The starting design is a 118-residue nanobody, modelled against an N-acetyltransferase from Ignavibacteria (possibly a single domain of it). Its CDR2 lies against a helical patch, while CDR3 reaches across the target's strands.

Target: MEQKVKKEEKRFVIYTKEKEVYVEFQMRDETMDLDHTYTHPELRGKGLAALVVRAALEYAKENKFKVIPTCSYVRSFINKNEEYKTMVV

Starting nanobody: EVQLVESGGGLVQPGGSLRLSCAASGYTGGIISVGWYRQAPGKGREFVAAIWSDGFTLYADSVKGRFTISRDNSKNTVYLQMNSLRAEDTAVYYCAAYNKGRGREVYWGQGTQVTVSS

In silico complex, binder last:
Amino acid sequence: MEQKVKKEEKRFVIYTKEKEVYVEFQMRDETMDLDHTYTHPELRGKGLAALVVRAALEYAKENKFKVIPTCSYVRSFINKNEEYKTMVV
Amino acid sequence: EVQLVESGGGLVQPGGSLRLSCAASGYTGGIISVGWYRQAPGKGREFVAAIWSDGFTLYADSVKGRFTISRDNSKNTVYLQMNSLRAEDTAVYYCAAYNKGRGREVYWGQGTQVTVSS
Repeated sequence: MEQKVKKEEKRFVIYTKEKEVYVEFQMRDETMDLDHTYTHPELRGKGLAALVVRAALEYAKENKFKVIPTCSYVRSFINKNEEYKTMVV
Repeated sequence: EVQLVESGGGLVQPGGSLRLSCAASGYTGGIISVGWYRQAPGKGREFVAAIWSDGFTLYADSVKGRFTISRDNSKNTVYLQMNSLRAEDTAVYYCAAYNKGRGREVYWGQGTQVTVSS
């Protein structure tokens, strides 16, 4: 099931009613620090964290930002997805 | 306020090994990662490997199993051990340190040439 990822000021998020999956980011110049991910326990195992992280990385790629993968989930995602490694700092 | 100096490049035959060093000086307390990048003639700069302050490492698929990144904190130095070198590894290798503290966001070294020639 494909979910729509919303970009907010400091995170990319998928909303369900009272439940969220998101990756937070901080910008400094043209570098995006992806520093925290959260998946509501009832939403685990559905691939939603990968969707928010991929949305953040595609946004960074479109805007030519470099990415700092501070969050361990983001590190694992990039390790499995070679196309994003060149933008990692 | 951080200076990076690469060393250890040179000419090597295919299958050979080299060890690159990236020595950091100045205030390094805000550095969160150090990475190696390379640029071959006529190509863009590409990611090779990186190590984070907590020891996490990441490698480009093209170098996995042949290159190892490591860090000696007592010397403020990051190493890239390059084994089983191939002609396609020929490039200028740069280290970069990424800073979340005060100062510039990124610091680059001047580069060191690696040439793999049969």

Numbering runs sequentially along each chain, not by an antibody scheme. In CDR2, W52, D54 and F56 gather around target R75, and L58 rests on target N79 and K85. In CDR3, K100 pairs with target D33, and the backbone hydrogen-bonds to target R28. Structures and the effect of each change are computed, not measured. Each candidate alters the running best nanobody, initially this one.

Q: Does D54→N with K100→F sacrifice binding strength?

A: Yes, a great deal is predicted to be lost, and no reliable pose emerges. The changes remove the salt bridges from D54 to target R75 and from K100 to target D33. Lost charge pairing is a plausible cause, though neither change is isolated.

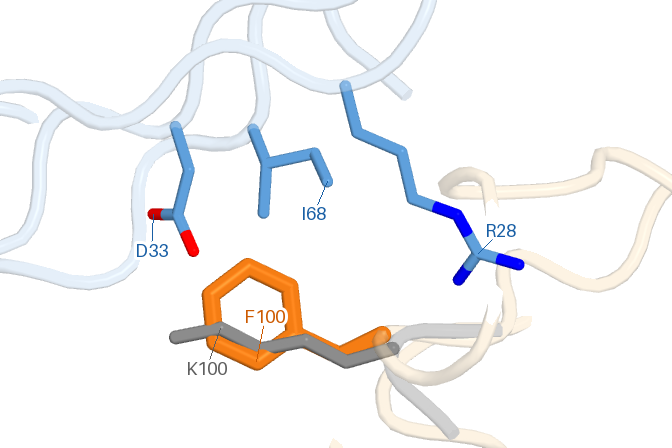
K100→F laid onto the earlier pose, with the old side chain gray, the new one orange and target R28, D33 and I68 blue. In every panel, a dashed line is a polar contact in that particular model; the description keeps to bonds found in a majority of the models.

Q: What happens to binding when the nanobody carries S33→F and G103→M?

A: Predicted binding stays about level, so neither is kept. In CDR1, S33 only grazes target V89, whereas phenylalanine lies against target I68 and V89. M103 retains the backbone hydrogen bond to target R28. The pose shifts and binder I32 trades target I68 for T70, so gains and losses may cancel.

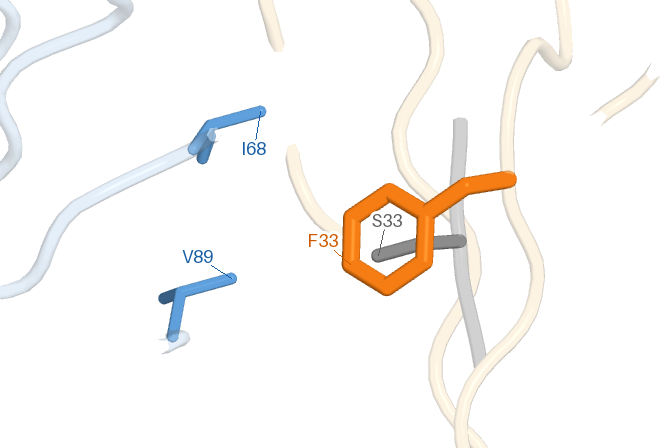
S33→F beside target I68 and V89.

Q: Where does the E105→R candidate land relative to the running best?

A: Above it in the prediction, and R105 is carried forward. In CDR3, E105 touches target R28 and hydrogen-bonds to target T31, but sits near the target's negative D29. Arginine gives up that bond and approaches the target's positive R28 instead. The pose shifts, bringing framework Y37 and F47 onto target V89 and V88. Relief of the acidic repulsion, or this reseating, may explain the gain.

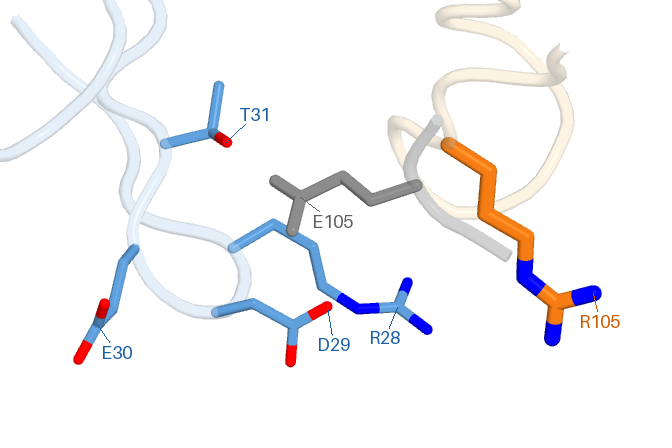
E105→R near target R28, D29, E30 and T31.

Q: Should F56→L with Y98→Q be avoided?

A: Yes, predicted binding drops sharply, and the binder cannot be placed with confidence. In the running best, F56 leans on target R75, while Y98 in CDR3 hydrogen-bonds to target D33 and packs against target D33 and I68. Both replacements remove a flat ring, which these surfaces may need.

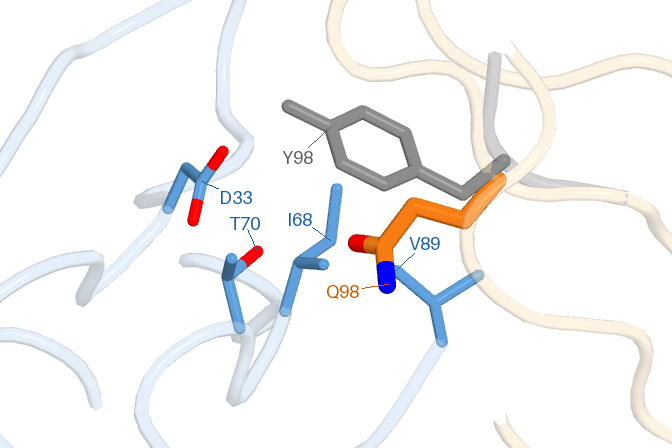
Y98→Q laid onto the earlier pose, with target D33, I68, T70 and V89.

Q: Does S53→T strengthen or weaken the complex?

A: It greatly weakens the modelled complex. Neither side chain at this CDR2 position touches the target consistently. Over in CDR3, however, R104 loses its packing against target Q26 and its salt bridges to target D33 and D35. That loss could account for the drop, but the contacts do not show how an added methyl group causes it.

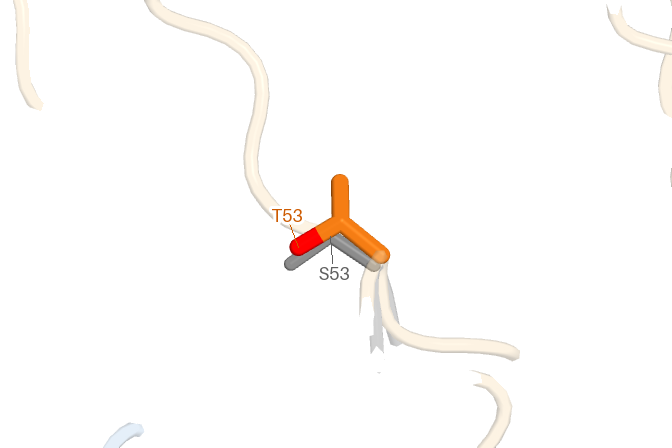
S53→T, with no target residue close enough to draw.

Q: Does G101→S with V106→I sacrifice binding strength?

A: No, predicted strength is roughly preserved, and the running best stands. Within CDR3, position 101 has no lasting contact either way. V106 touches target V89, and the larger isoleucine also reaches target I68. The added hydrophobic contact brings no evident benefit in this pair.

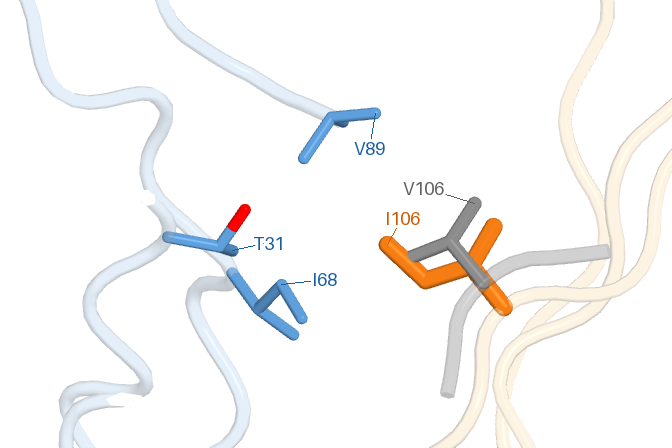
V106→I near target T31, I68 and V89.

Q: What happens to binding with L58→N and R104→H?

A: It is predicted to deteriorate badly. Asparagine exchanges leucine's packing against target N79 and K85 for hydrogen bonds to the backbone of target K85 and V88. Histidine, shorter than arginine and mostly neutral, touches target R28 instead of bridging target D33 and D35. The pose shifts, and the new bonds apparently cannot repay what is lost.

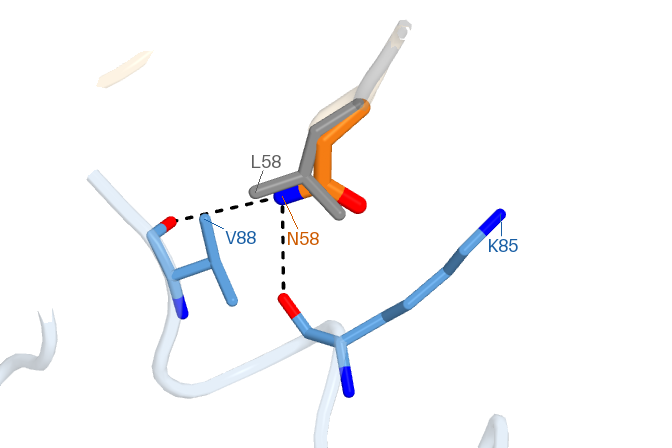
L58→N near target K85 and V88, with the old binder laid onto the new pose.

Q: Where does G29→S land relative to the running best?

A: About on par in the prediction, and it is not adopted. Neither glycine nor serine steadily engages the target from this CDR1 position, which fits a neutral result.

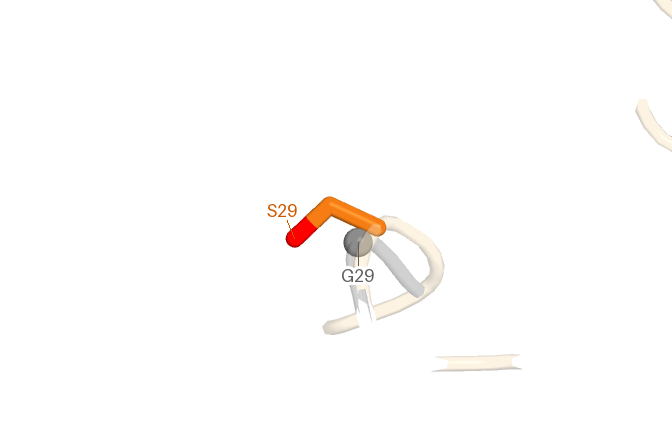
G29→S, with no target residue near enough to show.

Q: Should Y98→W be avoided?

A: Yes, expected binding falls steeply. Tryptophan still meets target I68 but loses tyrosine's hydrogen bond and packing with target D33. Binder R104 also loses its salt bridge to that aspartate, and binder G103 its bond to target R28. This lone change suggests that a ring is not enough: tyrosine's size and hydroxyl may help seat the loop.

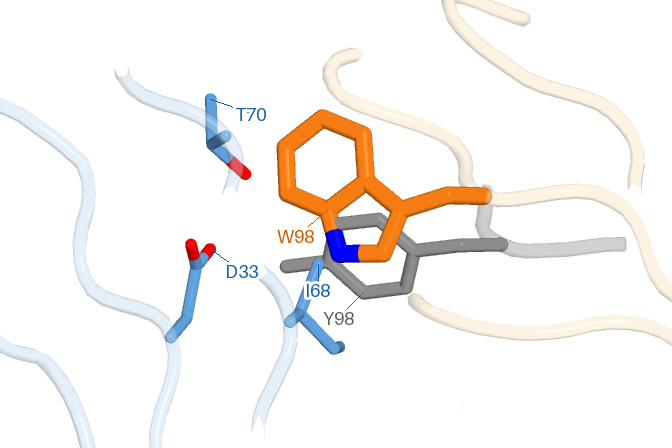
Y98→W beside target D33, I68 and T70.

Q: Does L58→Y with Y98→L strengthen or weaken the complex?

A: The prediction is a much weaker complex, with no trustworthy pose. Tyrosine adds bulk where L58 fits against target N79 and K85, and leucine at 98 has no hydroxyl for target D33. Either change could be responsible.

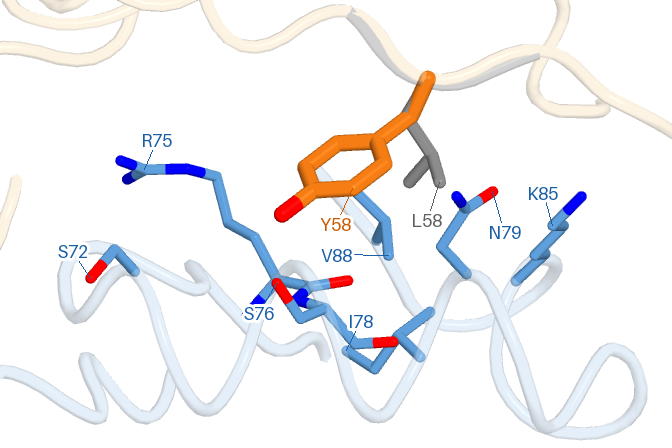
L58→Y laid onto the earlier pose, near target R75, N79, K85 and V88.

Q: Does Y59→S with G103→A sacrifice binding strength?

A: Yes, predicted strength declines. The backbone hydrogen bonds survive, from CDR2 position 59 to target K85 and from CDR3 position 103 to target R28. Binder L58 slips off target K85, while binder K100 gains target T70. These contacts do not clearly explain the decline.

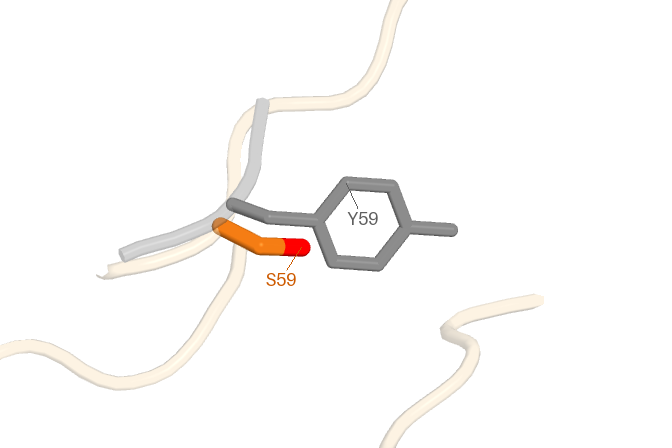
Y59→S, with no target residue close enough to draw.

Q: What happens to binding when the nanobody carries R104→F?

A: It is expected to deteriorate. F104 keeps the packing against target Q26 and adds contact with target R28, but cannot form salt bridges to target D33 and D35. Binder K100 picks up target D33, apparently without fully compensating. Positive charge seems to suit position 104 better than a hydrophobic ring.

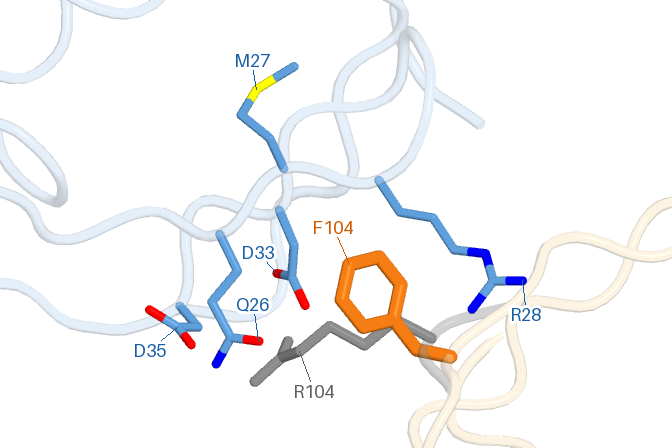
R104→F among target Q26, R28, D33 and D35.

Q: Where does W52→F with V106→F land relative to the running best?

A: Far below it in the prediction. F52 retains tryptophan's contacts with target P69 and R75, though with a smaller ring. F106 leaves target V89 for T31 and I68, while binder G103 and R104 lose their bonds to target R28 and D33, respectively. Bulk at 106 may displace CDR3, but the change at 52 could contribute too.

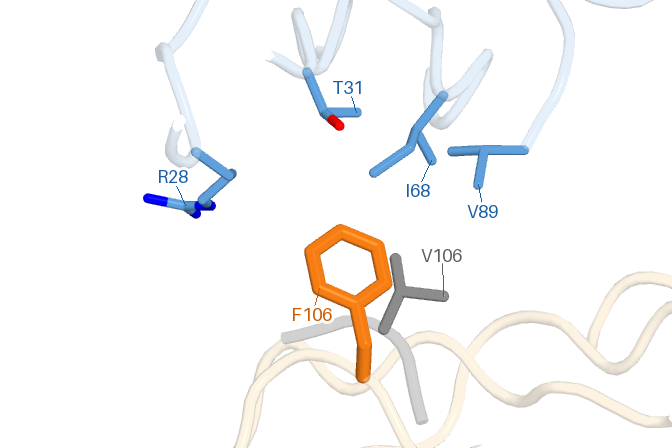
V106→F near target R28, T31, I68 and V89.

Q: Should L58→F with Y98→H be avoided?

A: Yes, computed binding drops a long way. F58 keeps target K85 but trades target N79 for R75 and I78, and neighbouring Y59 loses its backbone bond to that lysine. H98 loses target D33 and only brushes target I68 and V89. Both loops are disturbed, so the cost may be shared.

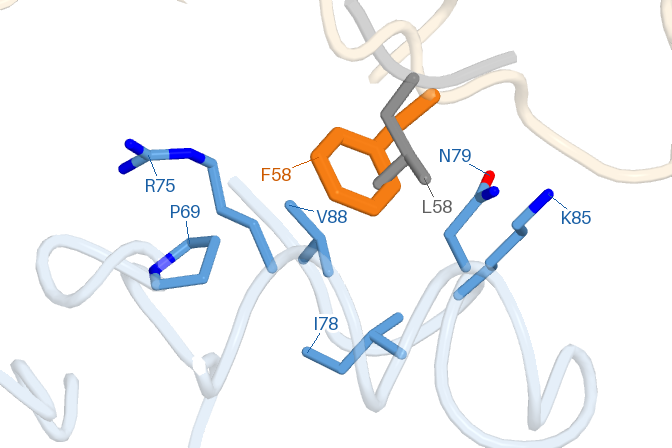
L58→F near target R75, I78, N79 and K85.

Q: Does S53→T with G101→A strengthen or weaken the complex?

A: It strengthens the modelled complex, and both changes join the running best. Neither position holds a steady target contact before or after, so contacts do not explain the gain. Since S53→T alone fares badly, alanine at 101 makes the difference when threonine is present. It may restrict the flexibility of CDR3, but it is not tested by itself.

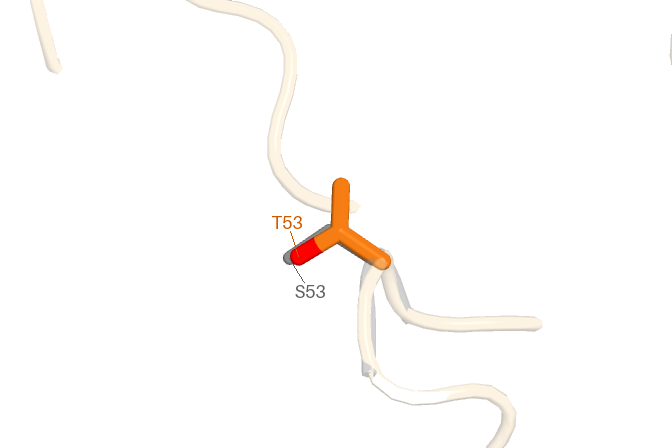
S53→T, with no target residue near enough to show.

Q: Does F56→E with L58→V sacrifice binding strength?

A: Yes, predicted strength falls heavily. E56 still touches target R75 and even adds a salt bridge to it, while the shorter V58 keeps target N79 but loses K85. The new charge pair seemingly cannot offset the loss of both phenylalanine's ring and leucine's reach.

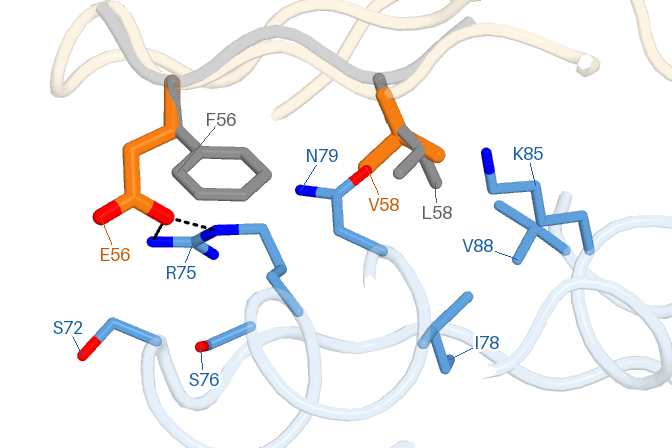
F56→E and L58→V near target R75, N79 and K85.

Q: What happens to binding with Y98→F and R104→Y?

A: It is predicted to deteriorate greatly. Without its hydroxyl, F98 keeps target I68 but loses D33. Y104 hydrogen-bonds to target Q26 and lies against target R28 and D33, but arginine's salt bridges are gone. Binder V106 and W108 also leave target V89. Weaker engagement of the target's aspartates is a likely cause.

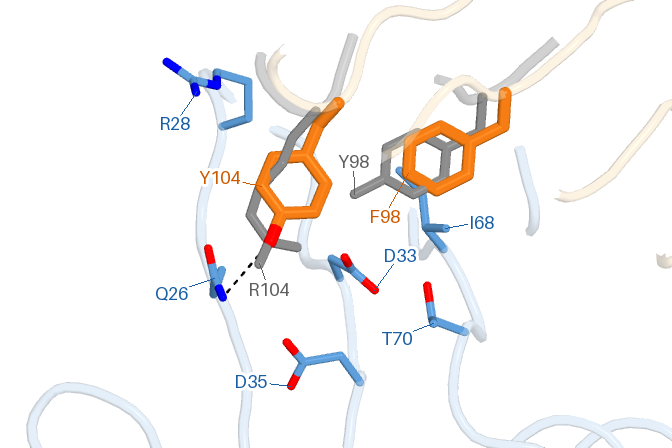
Y98→F and R104→Y near target Q26, R28, D33, D35 and I68.

The best design overall carries S53→T, G101→A and E105→R. It is predicted to bind far better than the start, with moderate confidence in its interface.

Final nanobody: EVQLVESGGGLVQPGGSLRLSCAASGYTGGIISVGWYRQAPGKGREFVAAIWTDGFTLYADSVKGRFTISRDNSKNTVYLQMNSLRAEDTAVYYCAAYNKARGRRVYWGQGTQVTVSS

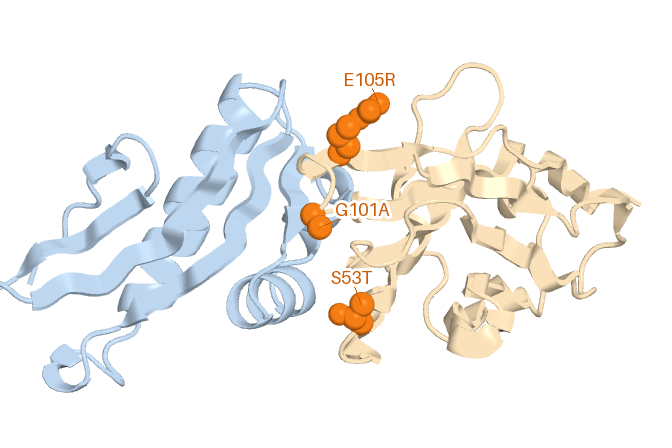
The final complex, with the target pale blue, the binder pale orange and side chains that differ from the start as orange spheres.

The predictions favor a binder that meets the target's acidic D33 and D35 with positive and hydrogen-bonding side chains. Arginine at 104 bridges both, lysine at 100 supports it, and tyrosine at 98 bonds to target D33 while covering target I68. Single changes support R104 and Y98 most directly. On the helical patch, the favored arrangement has aromatic W52 and F56 and acidic D54 around target R75, with L58 against target N79 and K85, though this evidence comes from paired changes. Binder Y37, F47, V106 and W108 supply hydrophobic cover for target V88 and V89.

The predictions also favor arginine over glutamate at 105, and threonine at 53 when accompanied by alanine at 101. They argue against replacing Y98, putting neutral rings at 104, or adding contacts at the expense of those that already hold CDR2 and CDR3 in place.